Researcher: The target is UPF0102 protein GMO_11070, from Acetobacteraceae.

Target sequence: MRSLKTPQIRGIQAHFSGLNAESVAARLLKQQGLEILAHRLKTPCGEIDLVVSDSQWLIAVEVKQRRTLQESATSLTARQSQRLLAAFDYVLQTRPDWHRPSTRFDLIIVDQQGSARRIQDALRQF

Starting minibinder sequence: MSLLEFLKNIDISKKDANGLKNRISIRLKNYKLKAKTKRQKKKLKKMYKFVQENLQNVDKKEMKKVLKKMKKEAKKYDKIVKEEQ

Modeller: All structures and binding effects here are computed predictions, which only experiments could confirm.

Researcher: What does N18R+Q56R do to the binder?

Modeller: It is predicted to be damaging. N18, on the binder's second helix, rests against the target's P101, while Q56 lies in a loop with no steady target contact. With both arginines, the binder cannot be placed reliably. A long, charged side chain may suit the spot beside the proline poorly, but Q56R could also contribute.

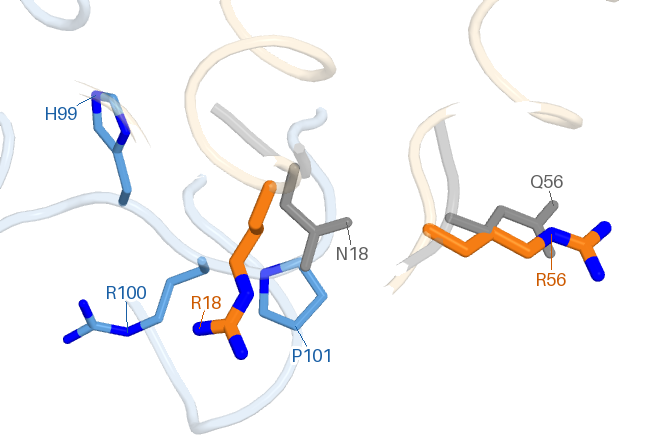
Close-up of N18R+Q56R with target H99, R100 and P101, showing old side chains in gray, new ones in orange and target residues in blue. The close-ups each come from a single predicted structure, whose polar contacts are dashed; the text goes by what most predictions agree on, which may be fewer bonds.

Researcher: And N18L+L44A?

Modeller: This variant underperforms the starting design in silico. Leucine removes the polar amide next to target P101, and alanine shortens L44, a third-helix residue that touches target F126. The resulting binding mode is uncertain. Less hydrophobic cover for that aromatic ring is one plausible cost.

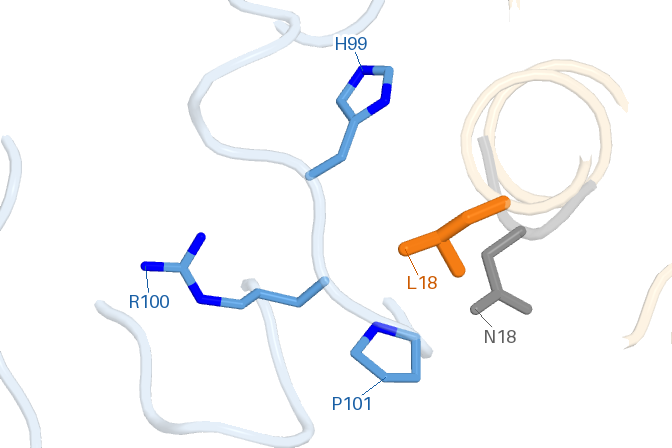
N18L beside target H99, R100 and P101.

Researcher: How does I26H+Y48M fare?

Modeller: It is predicted to be severely damaging. The binder's I26 lies against L85, F88, D89 and L92 on a target helix, and its Y48 meets F126. The variant has no dependable docked position. A polar ring may fit badly on that largely hydrophobic patch, and methionine gives up an aromatic partner for F126.

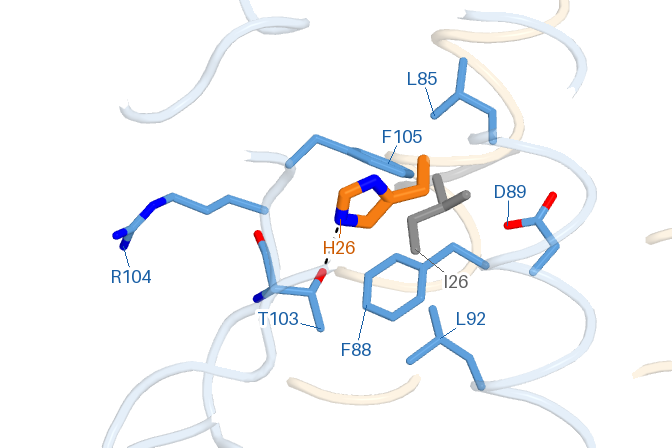
I26H among target L85, F88, D89, L92, T103, R104 and F105.

Researcher: What about K21A+Y48I?

Modeller: The pair underperforms in silico. Binder K21 hydrogen-bonds to the backbone of target P101, which an alanine side chain cannot do, and isoleucine replaces the ring that Y48 offers F126. Either loss could explain why the modelled complex becomes unreliable. The starting design remains the current lead.

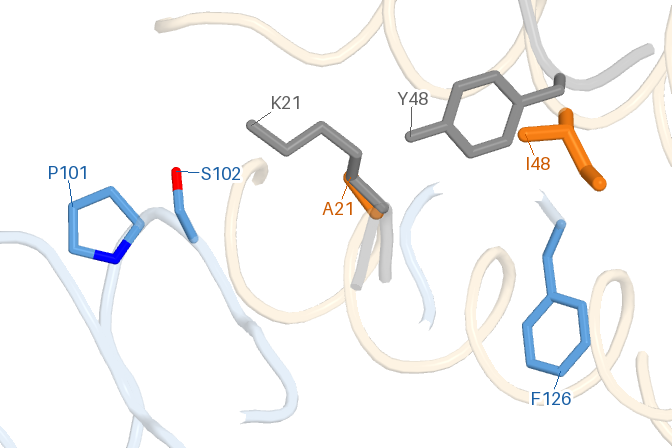
K21A+Y48I with target P101, S102 and F126.

Researcher: What happens with N30L+K45M?

Modeller: Heavy damage is predicted. Binder N30 touches target L85, and binder K45 lies along F126. More hydrophobic side chains would seem reasonable beside both, yet the variant finds no convincing placement. The old contacts do not explain this result.

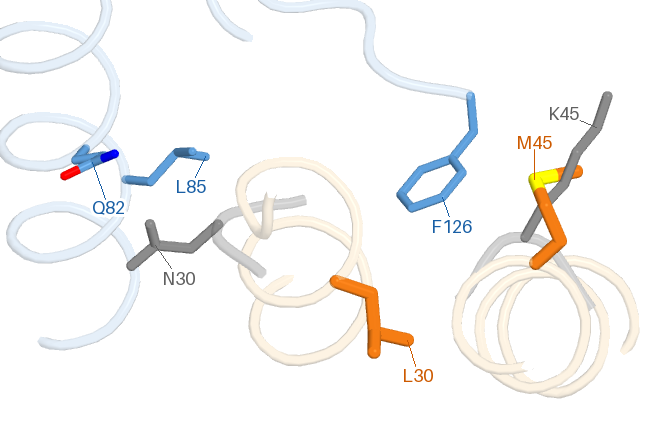
N30L+K45M laid onto the earlier design's pose, with target Q82, L85 and F126.

Researcher: How about K21Y+L28S?

Modeller: In silico, it underperforms by a wide margin. Tyrosine replaces the flexible lysine that reaches the target's P101 backbone, and serine replaces L28, another of the binder's contacts with F126. It is unclear where this variant would sit. A small polar residue probably covers the phenylalanine poorly, though the tyrosine may share the blame.

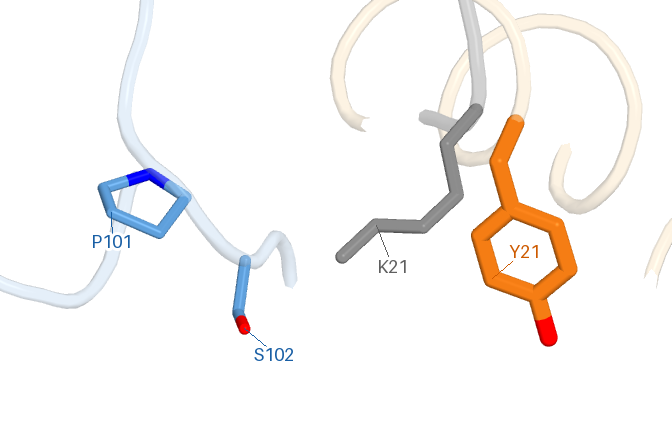
K21Y near target P101 and S102.

Researcher: What is the prediction for K21R+K32F?

Modeller: It is predicted to be tolerated, about level with the current lead, and is not carried forward. Arginine preserves the hydrogen bond to the target's P101 backbone. F32 still touches target Q125 and F126, but lacks the bond K32 makes to the Q125 backbone. Elsewhere, binder K29 loses touch with Q125, and L44 with F126. The new ring may offset those losses, or the arginine may.

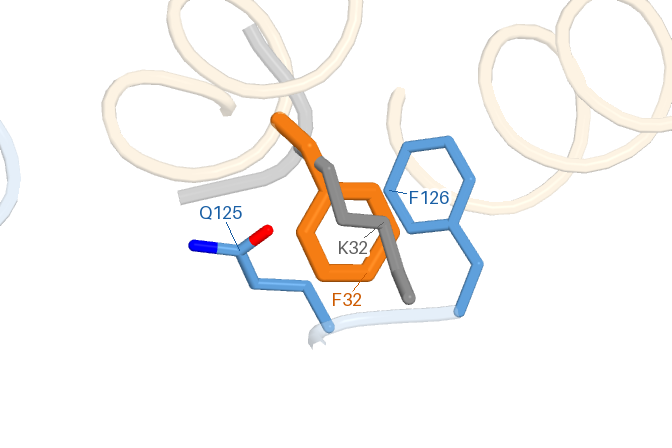
K32F against target Q125 and F126.

Researcher: What does L4E+N9S do?

Modeller: It outperforms the starting design in silico and becomes the current lead. Both positions are on the binder's first helix, and neither has a steady target contact before or after, so the contacts offer no explanation. An effect on the binder's own fold or surface is conceivable.

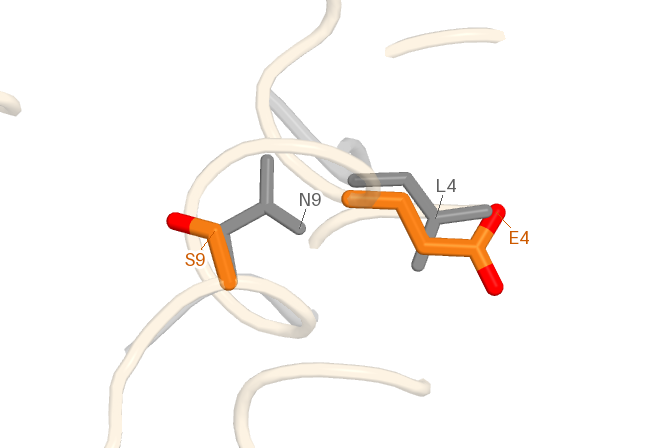
L4E+N9S, with no target residue close enough to be drawn.

Researcher: On that background, how does N18Q+L28H do?

Modeller: The combination is predicted to be strongly damaging. Glutamine keeps the amide of binder N18 but extends it beside target P101, while histidine puts a polar ring where L28 meets F126. No trustworthy complex emerges. Together with the L28S variant, this suggests that position 28 prefers a hydrophobic residue, although neither replacement appears alone.

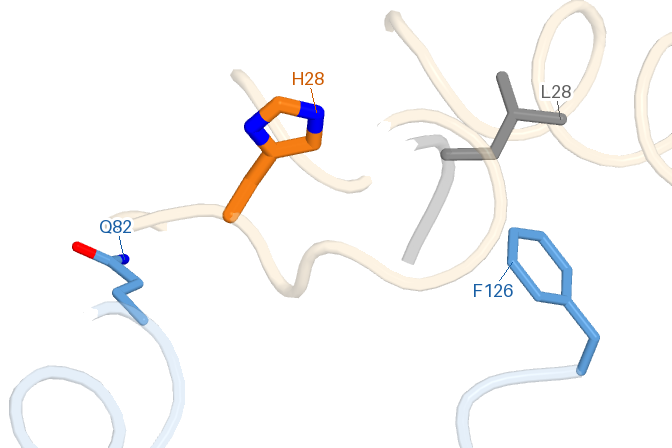
L28H laid onto the earlier design's pose, with target Q82 and F126.

Researcher: And R23K+L44I?

Modeller: It greatly underperforms the current lead in silico. Binder R23 forms a salt bridge with target D89 and touches Q93, while L44 helps cover F126. Both replacements look conservative, yet the docking becomes doubtful. Lysine keeps the charge without arginine's reach or broad hydrogen-bonding group, and isoleucine branches closer to the backbone, so geometry may matter at either site.

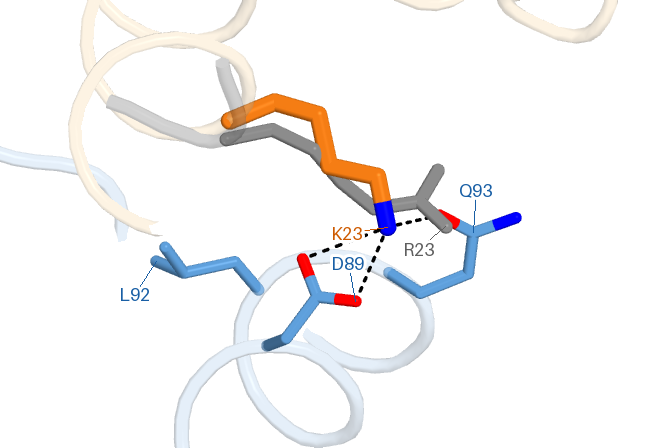
R23K with target D89, L92 and Q93.

Researcher: What if the pairing is R23K+N30E?

Modeller: That too is predicted to be very damaging, and the binder's position is left unresolved. Besides altering the salt bridge to target D89, it puts a negative charge where N30 touches L85, near enough to D89 that repulsion is plausible. R23K is common to both of these variants, which casts suspicion on it without isolating it.

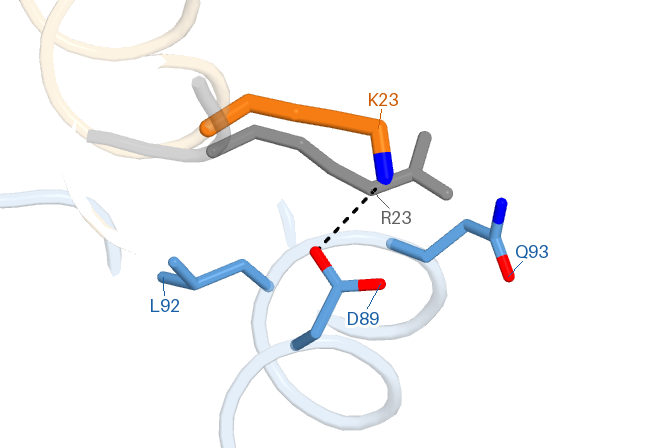
R23K beside target D89, L92 and Q93.

Researcher: How does N18Y+K32I compare?

Modeller: It underperforms in silico, with no well-defined binding mode. Tyrosine adds bulk beside target P101, and isoleucine cannot make the hydrogen bond from binder K32 to the Q125 backbone. The K32F variant is tolerated without that bond, so its loss is probably not the whole story. The shape of isoleucine or the removal of N18 may matter more.

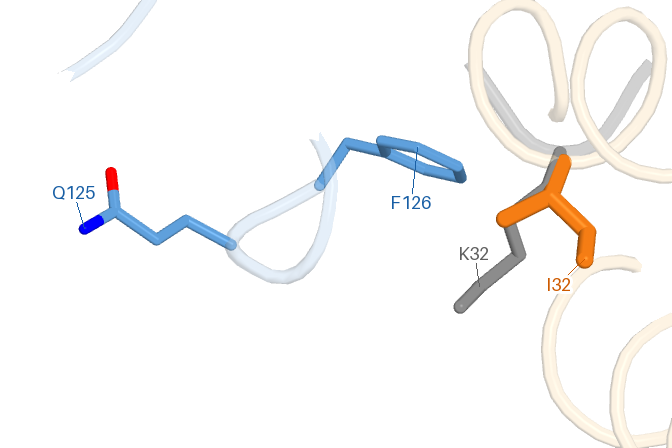
K32I next to target Q125 and F126.

Researcher: What comes of K21L+N22D?

Modeller: The predicted effect is badly damaging. Binder K21 and N22 hydrogen-bond to the target backbone at P101 and R100, respectively, and N22 also nestles against S102 and T103. Leucine and aspartate side chains normally cannot donate hydrogen bonds, so both links are probably at risk. The variant's placement is too uncertain to show new contacts.

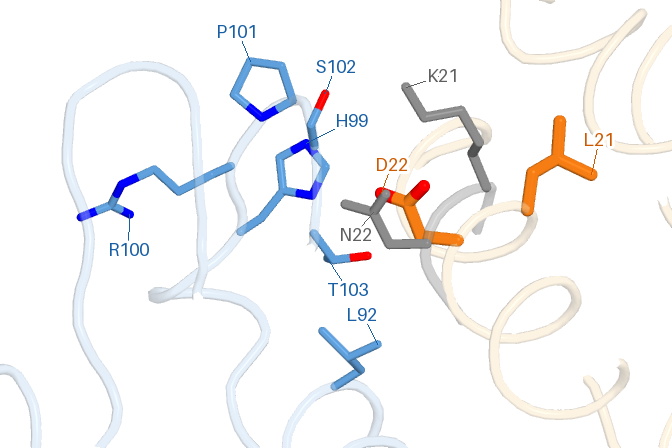
K21L+N22D with target L92, H99, R100, P101, S102 and T103.

Researcher: What about R27H+L33V?

Modeller: This variant underperforms the current lead in silico. The salt bridge from binder R27 to target D89 gives way to a hydrogen bond and close contact from histidine. L33 touches target S81, Q82, L85 and Q125, whereas the shorter valine meets only A78 and Q82. Binder K29 also loses Q125. Weaker charge pairing and less cover near Q125 could both contribute.

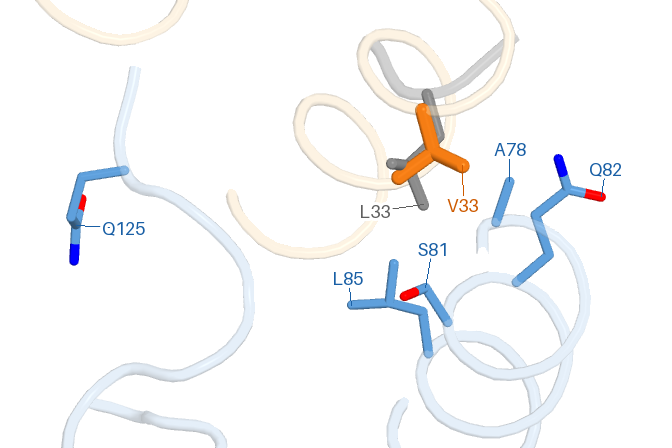
L33V with target A78, S81, Q82, L85 and Q125.

Researcher: How does K21R+I26T fare?

Modeller: It is predicted to be highly advantageous and becomes the current lead. R21 retains the hydrogen bond to the target's P101 backbone. T26 keeps isoleucine's contacts with D89 and L92 but gives up L85 and F88, while binder R23 gains contact with L92. A smaller, partly polar side chain may let the helix settle better beside D89, which would also fit the poor prediction for the variant with bulky histidine. K21R's earlier neutral result comes with K32F, so neither replacement can take sole credit.

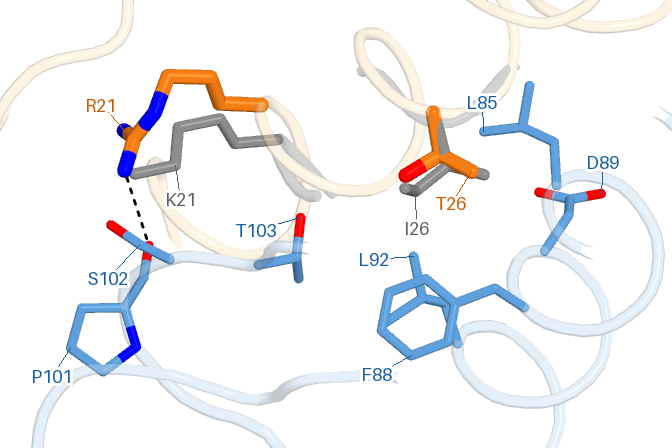
K21R+I26T with target L85, F88, D89, L92, P101, S102 and T103.

Researcher: From there, what does N30M+K45E do?

Modeller: It outperforms the current lead in silico and takes its place. Binder N30 touches only L85, while methionine extends across L85, A86 and D89 on the target helix. E45 still lies against F126 despite the reversed charge. The wider contact of M30 is a plausible source of the gain, though E45 may help. Hydrophobicity alone seems insufficient, given the N30L variant, so methionine's length and flexibility may count.

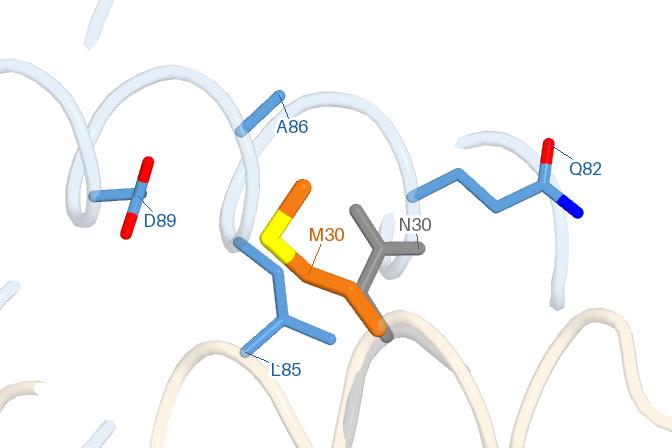
N30M against target Q82, L85, A86 and D89.

Researcher: And L33M+E45F?

Modeller: The pair is predicted to be damaging and is not kept. In the current lead, L33 touches target S81, Q82 and Q125, but methionine meets A78 and Q82 instead. Binder K32 loses both its backbone hydrogen bond and its other contact with Q125. F45 touches F126, as glutamate does. The pattern resembles the L33V variant, suggesting that leucine helps hold Q125 against the binder.

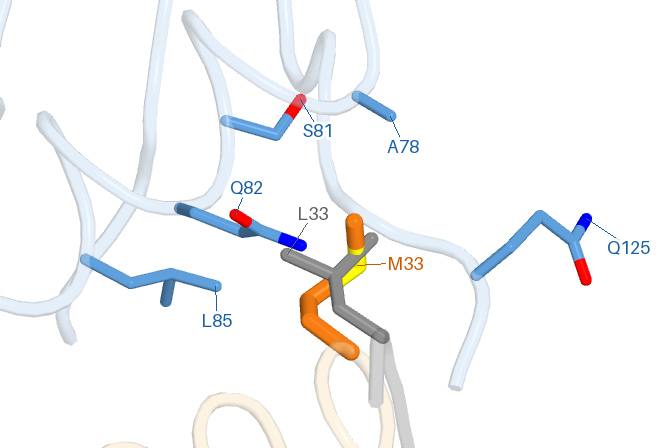
L33M with target A78, S81, Q82, L85 and Q125.

Researcher: Which design comes out best overall?

Modeller: The one carrying L4E+N9S+K21R+I26T+N30M+K45E. It far outperforms the start in silico, and its interface is predicted with confidence, including a hydrogen bond from the binder's loop residue D16 to target H99.

Final sequence: MSLEEFLKSIDISKKDANGLRNRISTRLKMYKLKAKTKRQKKKLEKMYKFVQENLQNVDKKEMKKVLKKMKKEAKKYDKIVKEEQ

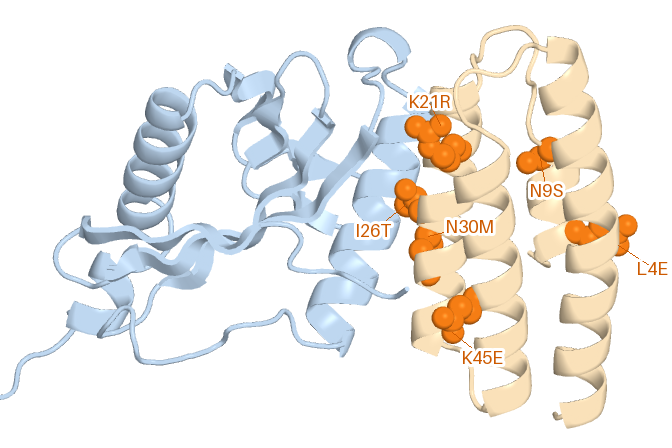
The whole final complex, with the target pale blue, the binder pale orange and side chains that differ from the start as orange spheres.

Researcher: What does this target want from a binder?

Modeller: The predictions favor a binder whose second helix spans three target regions, with support from the third helix. Because the replacements come in pairs, each preference is an inference.

At the target's R100 and P101 loop, they favor backbone hydrogen-bond donors, namely asparagine at binder position 22 and arginine or lysine at 21, with N18 retained beside the proline.

Along the target helix from L85 to L92, they favor R23 and R27 pairing with D89, a compact threonine at 26 and a flexible methionine at 30.

Around target Q125 and F126, they favor L28, L44 and Y48 covering the aromatic ring, with K29, K32 and L33 holding Q125. Glutamate at 45 can also lie along the ring.

The changes to avoid, on these predictions, are replacing N18, removing the donors at 21 and 22, shortening either arginine facing D89, placing histidine at 26 or glutamate at 30, exchanging L33, and making the residues at 28, 44 or 48 smaller or differently shaped.